# A nanobody against a MerR family regulator

The surface this nanobody covered was built from two helical stretches and the loops beside them, with leucine and tyrosine lying between an aspartate on one side and basic residues on the other. It belonged to a MerR HTH family regulatory protein from Desulfosporosinus.

The target: MREFDSQVMYTAGDVALLINRSRQTILAWDALSDFWEQEHGVRFTPKPVRDNGQRLYSKTQVREIKKFVDSKKSGIMAKAKREMEEKKKGKMSKENKQNWALDRK

The starting nanobody: QVQLVETGGGLVQAGGSLRLSCATSGFTSRNSIMGWYRQAPGKERELVASIIPGDRTNYADSVKGRFTISRDNAKNTISLEMNSLKPDDTAVYYCNIDPLTPYGEENWGQGTQVTVSS

Here is the predicted structure of the unmutated complex.
């Protein structure tokens, strides 16, 4: 694999065009990866460099994103999405919500 | 398999112009990085210009404002218009298509010599 153009950087919009997805999908994967990295020490997609509010990816990172798409880890991503949403809603545990529901019905 | 044939190289005086063309066949991926690279004697191959879907372009700083990359999907060609040529532009120029697949190979042409006399 040759990396003659490793200095070229790609925006989230560029990556979206290269892998046939929406820009919003690229941004969502980055956000989910930030969360998962914080919670479990690993990412789904590589971490971009930030410049003037834009995410910039190297060609190597674009190739990694394409490999991620092809490998399809949908089960664990669904779990990660649920965990991220539960954490945003505060401290009430699923057990507390379930206990409330069982007690009333 | 993609086949790439470069044409348009030659000898030109400094300040002159050349237009390189790359005929592509056998594969047309809209999701590829296409580009022109060059290799001068004793140096590593370097990016000159690239183009991606949506016709976004990138240029080496040394050629900005002088070179223009373009593609014509109907003719399956990638072109490099080179103006205000300098002796430092002397190199073999290669056309390349990178489909960005994890297991696919990059596709290179055979190269065309550009020589700029001082």
């Amino acid at each position: 694999m040759r990396e003659f153009d490793s200095q070229v950087m790609y925006t989230a919009g560029d990556v979206a065009l290269l892998i046939n997805r929406s820009r919003q999908t690229i941004l969502a994967w980055d956000a989910l990866s930030d969360f998962w990295e914080q919670e479990h020490g690993v990412r789904f997609t590589p971490k971009p460099v930030r410049d003037n509010g834009q995410r910039l990816y190297s060609k190597t990172q674009v190739r990694e994103i394409k490999k991620f798409v092809d490998s399809k880890k949908s089960g664990i991503m669904a779990k990660a999405k649920r965990e991220m949403e539960e954490k945003k809603k505060g401290k009430m545990s699923k057990e507390n919500k379930q206990n409330w529901a069982l007690d009333r019905k | 398999q993609v086949q790439l044939v470069e044409t348009g190289g030659g000898l030109v005086q400094a300040g002159g112009s050349l237009r390189l063309s790359c005929a592509t066949s056998g594969f047309t991926s809209r999701n590829s990085i296409m580009g022109w690279y060059r290799q001068a004697p004793g140096k590593e191959r370097e990016l000159v210009a690239s183009i991606i879907p949506g016709d976004r372009t990138n240029y080496a700083d040394s050629v900005k404002g002088r070179f223009t990359i373009s593609r014509d999907n109907a003719k399956n060609t990638i072109s490099l218009e080179m103006n205000s040529l300098k002796p430092d532009d002397t190199a073999v120029y290669y056309c390349n298509i990178d489909p960005l697949t994890p297991y696919g190979e990059e596709n290179w042409g055979q190269g065309t010599q550009v020589t700029v006399s001082s």

Every structure and binding effect I describe was computed, so take each as a plausible guess that nobody measured. Numbering runs sequentially along each chain, without an antibody scheme. Each mutant was built on the running best, initially the starting nanobody.

## CDR2 and the target's aspartate

We began with R56N, in CDR2, where the arginine had lain against the target's D14 and formed a salt bridge. With this mutation included, the binder was predicted to track the running best closely. The asparagine hydrogen-bonded to D14, perhaps compensating for the lost charge pair. The arginine stayed.

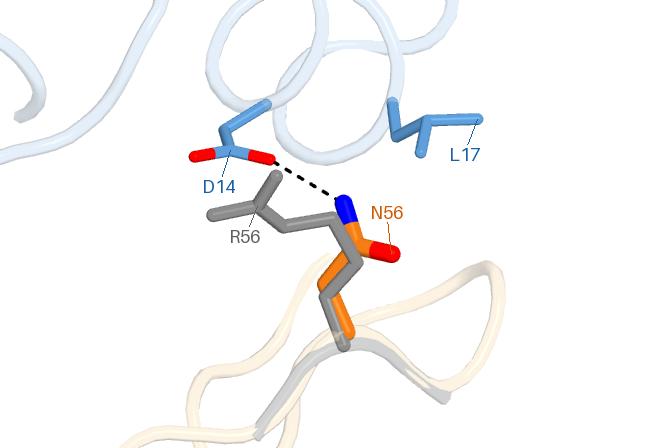
R56N beside target D14 and L17, with the old side chain gray, the new one orange and the target's residues blue. Throughout, dashed lines are the polar contacts of just the one model drawn; the discussion ignores those that don't recur across predictions.

The next mutant combined R56M with L100R and Y103N in CDR3. On the target, these positions had respectively paired with D14, rested on L18 and K59, and grazed K67. The trio was computed to be very unfavorable for binding and was dropped. No reliable pose emerged, so charge repulsion between the new arginine and K59 is only a guess.

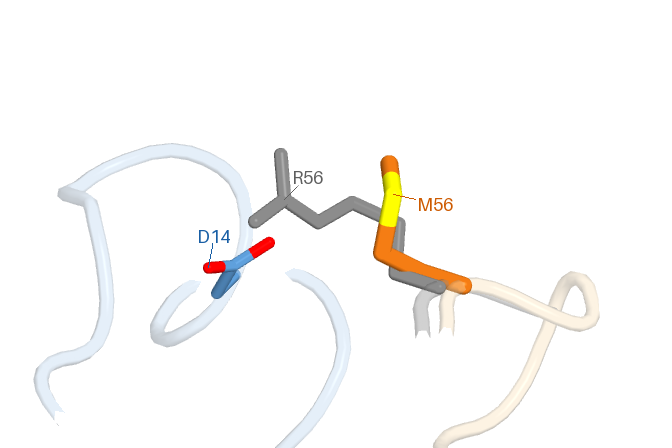
R56M near target D14, overlaid on the earlier design's pose.

## In and around CDR1 and CDR3

M34Q changed a CDR1 methionine that had no lasting contact with the target. Predicted affinity went up, and this became the running best. The glutamine made no lasting contact either, but the binder shifted. Its Y37 moved a hydrogen bond from target D5 to K59, its L47 moved from D5 to V8, and its S50 gained a hydrogen bond to Y10, while its P53 left L17. The benefit was presumably indirect.

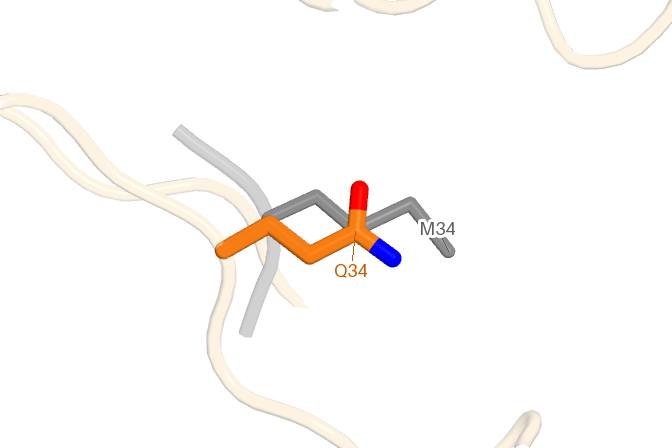
M34Q, with no target residue near enough to draw.

T101S removed a methyl group from a CDR3 threonine that had no steady partner on the target. As I read the prediction, it was a non-event for binding. Serine found no partner either, which may explain the indifference, and threonine stayed.

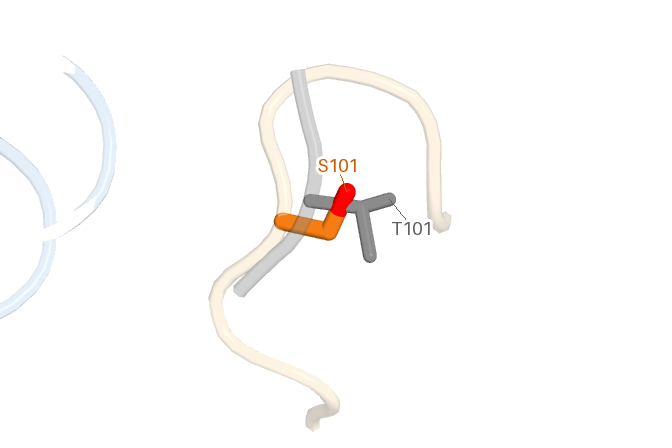
T101S, with no target residue within drawing range.

Then came three aromatics: I33W, R56Y and E106W. The isoleucine had sat against target Y10, L18 and K59, the arginine had engaged T11, D14 and L17, and the glutamate had paired with K59. Carrying these, the binder was expected to fall far short of the running best, and they were discarded. It could not be placed with confidence; crowding and lost salt bridges were both plausible causes.

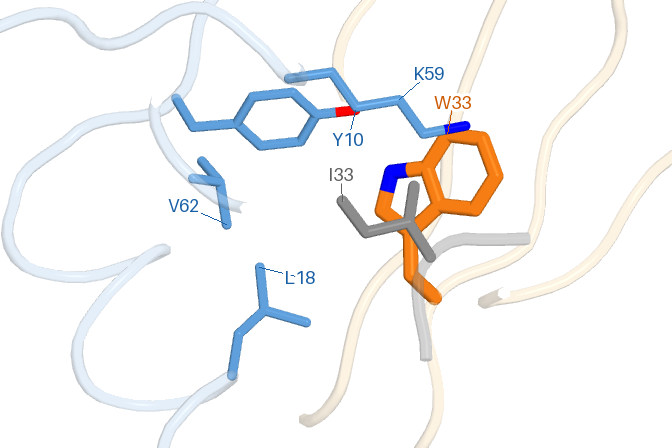
I33W among target Y10, L18, K59 and V62, overlaid on the earlier pose.

I33M, N96L and L100F altered that same isoleucine, an asparagine hydrogen-bonded to target K59, and a leucine resting on target L18, V62 and R63. The set was modelled as unfavorable for binding and was not kept. The phenylalanine also reached Y10 and K59, but the methionine only brushed Y10 and L18, and the new leucine held nothing. The binder shifted, losing the hydrogen bonds from its Y37 and S50. Wider contact at one position apparently could not offset losses elsewhere.

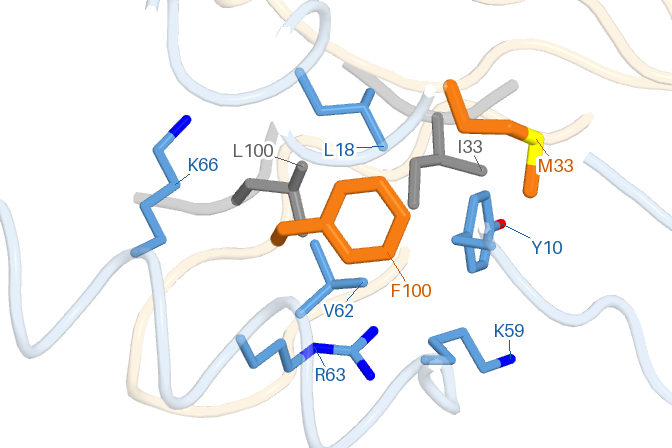
L100F and I33M against target Y10, L18, K59, V62, R63 and K66.

E105I replaced a CDR3 glutamate that had no persistent target contact. Predicted affinity rose, making this the running best. The isoleucine only grazed target K59, while the backbone of binder T101 gained a hydrogen bond to target R63. Binder E106 lost its salt bridge to K59, and binder P102 left D70. I suspect the loop settled differently.

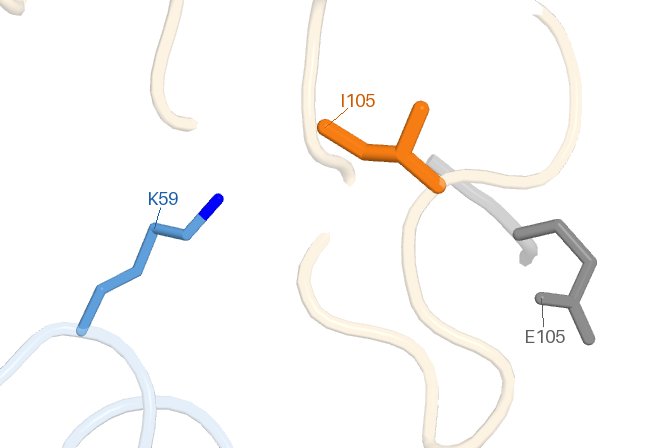
E105I beside target K59.

N31R lengthened a CDR1 residue that had lightly touched target L17 and L18. To my eye, the prediction was a draw, and the running best stood. The arginine lay against target L18 and N20, hydrogen-bonding to N20 and the backbone of L17. The contacts did not explain why this brought no gain.

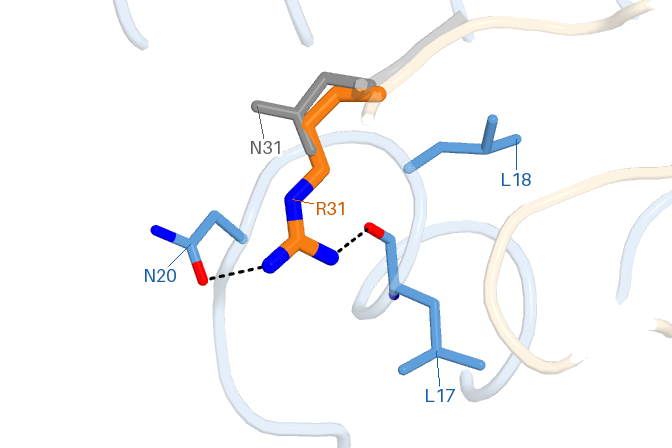
N31R beside target L17, L18 and N20.

T101S then returned, now at a threonine whose backbone bonded to target R63. With serine there, the binder was predicted to underperform the running best, so threonine stayed. That bond disappeared, and binder D61 approached the like-charged target D5, although binder E106 regained its salt bridge. Threonine's branched side chain may have steadied the backbone, which would matter once there was a bond to protect.

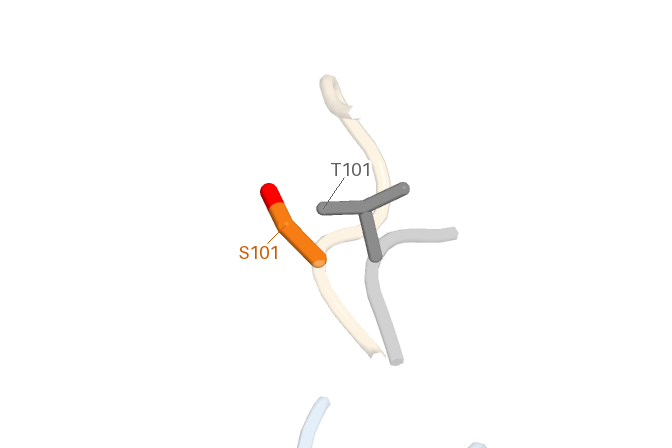
T101S in the design carrying E105I, with no target residue close enough to show.

## The rim around the target's leucines

I52Y, Y59W and I105R arrived together. Binder I52 had rested on target D14 and L18, while the other two had skimmed V8 and K59, respectively. The combination was computed to be strongly unfavorable for binding and was set aside. Without a trustworthy pose, I could not separate added bulk from added charge.

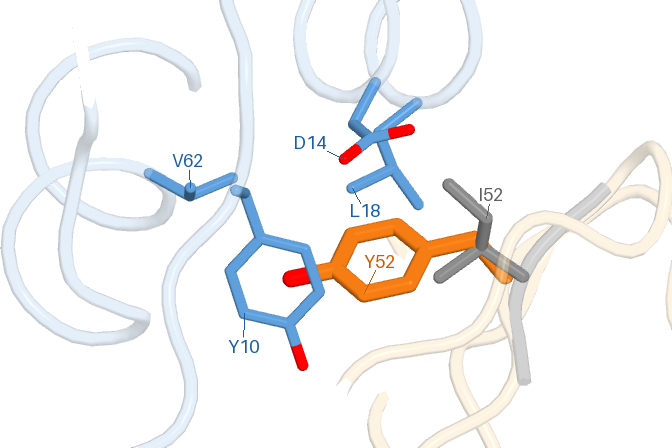
I52Y near target Y10, D14, L18 and V62, overlaid on the earlier pose.

Another mutant joined N31Y, P53Y and P99S. The asparagine had brushed target L17 and L18, the first proline had leaned on L18, and the second had no steady contact. Predicted affinity went up, and all three entered the running best. Binder Y31 lay against target L18 and N20, Y53 just reached L17, and S99 remained unengaged. Aromatic packing or freer loops could have helped, but no mutation was tested alone.

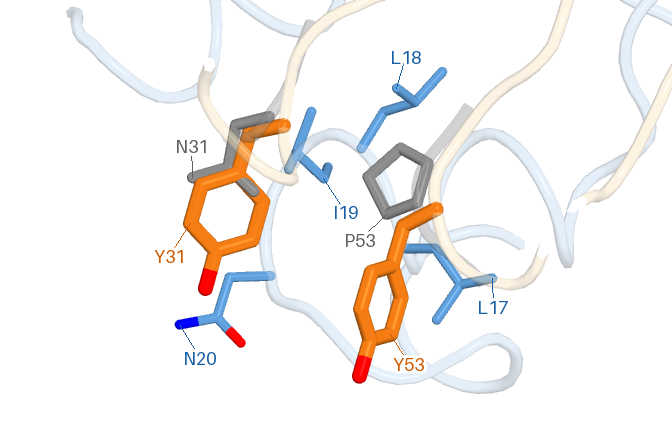
N31Y and P53Y beside target L17, L18, I19 and N20.

R56K, P102E and G104H followed. The arginine had paired with target D14 and rested on L17, the proline had skimmed R63 and K67, and the glycine had grazed R63. The way I saw it, this was a predicted loss for binding, and it went no further. Lysine kept the salt bridge and the L17 contact but no longer packed against D14; glutamate held nothing, and histidine only grazed R63. Preserving the charge pair was seemingly not enough, though any of the three could have been responsible.

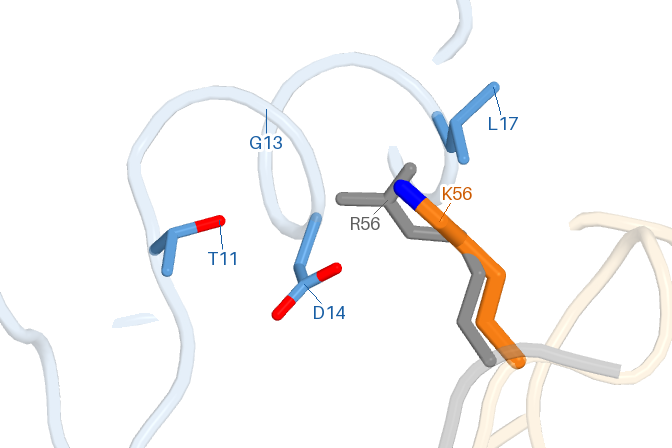
R56K beside target T11, G13, D14 and L17.

## The patch between the helices

L100G removed the side chain that had nestled against target L18, V62 and R63. With glycine there, the binder was expected to trail the running best badly, and leucine stayed. No dependable pose remained. Glycine probably left a hydrophobic gap and loosened CDR3.

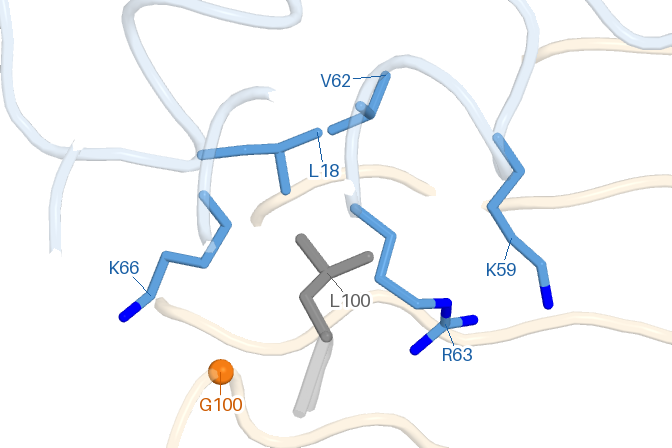
L100G near target L18, V62 and R63, overlaid on the earlier pose.

I33V trimmed one carbon from the side chain lying on target Y10, L18 and K59. It was modelled as highly unfavorable for binding and was rejected. Valine touched the same residues, but the binder shifted: its S50 lost the hydrogen bond to Y10, its N58 stopped packing there, and its L47 left V8. New contacts with target F4 and N20 did not compensate. Perhaps the shorter side chain could reach its partners only by moving the whole binder.

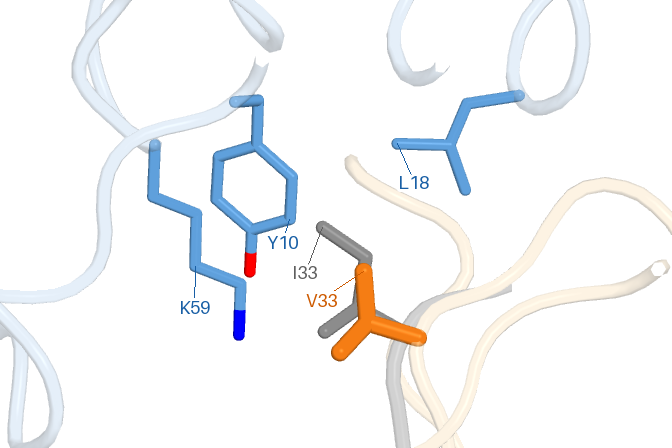
I33V against target Y10, L18 and K59.

L100Y put an aromatic ring where leucine had met target L18, V62 and R63. Predicted affinity fell steeply, so leucine stayed again. There was no convincing pose to inspect, but a rigid ring with a polar tip may have fitted this patch poorly.

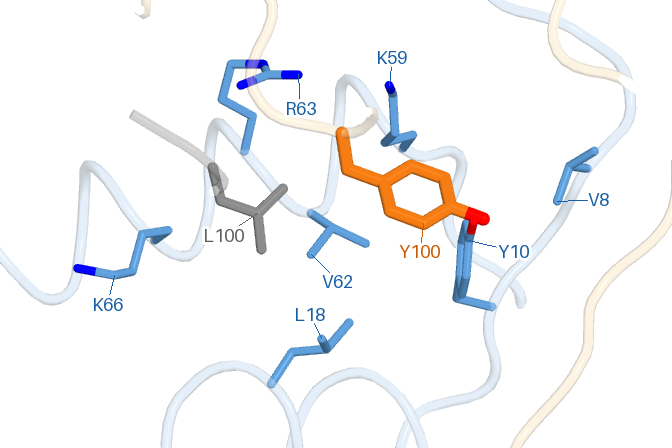
L100Y near target Y10, L18, K59, V62 and R63, overlaid on the earlier pose.

N58D, L100D and I105L changed an asparagine that had lain on target Y10 and hydrogen-bonded to D14, that same leucine, and an isoleucine skimming target E3 and K59. I read the prediction as a heavy loss for binding, and none was kept. The binder had no reliable placement. One aspartate may have repelled D14, while the other would have put charge against a greasy surface.

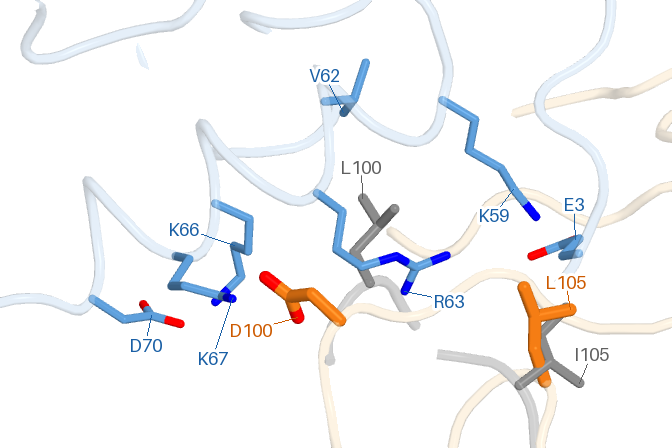
L100D and I105L near target E3, K59, V62 and R63, overlaid on the earlier pose.

## The whole interface

The best design overall carried N31Y, M34Q, P53Y, P99S and E105I. It was predicted to bind far better than the start, with a confidently modelled interface.

Its sequence: QVQLVETGGGLVQAGGSLRLSCATSGFTSRYSIQGWYRQAPGKERELVASIIYGDRTNYADSVKGRFTISRDNAKNTISLEMNSLKPDDTAVYYCNIDSLTPYGIENWGQGTQVTVSS

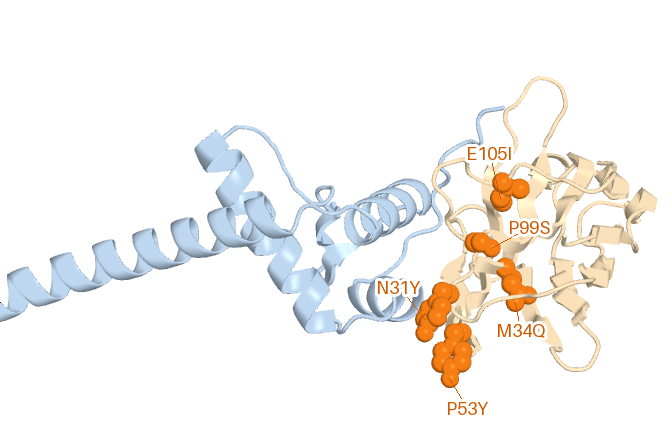
The final complex, with the target pale blue, the binder pale orange and the mutated side chains as orange spheres.

What did this target want? The predictions favored closely fitted aliphatic side chains at the center: binder I33 against target Y10, L18 and K59, and binder L100 against L18, V62 and R63. Around them, the favored design met target D14 with its R56 and N58, although a hydrogen-bonding asparagine served about as well at 56 in the starting design. Its acidic D98 paired with target K59 and R63, and the hydroxyls of its Y37 and S50 suited K59 and Y10, though those three binder positions were never varied.

Further out, the predictions favored glutamine at binder position 34, isoleucine at 105 with threonine retained at 101, and Y31, Y53 and S99 as a group. They argued against shortening I33 and against glycine or tyrosine at 100. Less certainly, since those mutations came in combinations, they also discouraged charge at 100 and large aromatics at 33 or 52.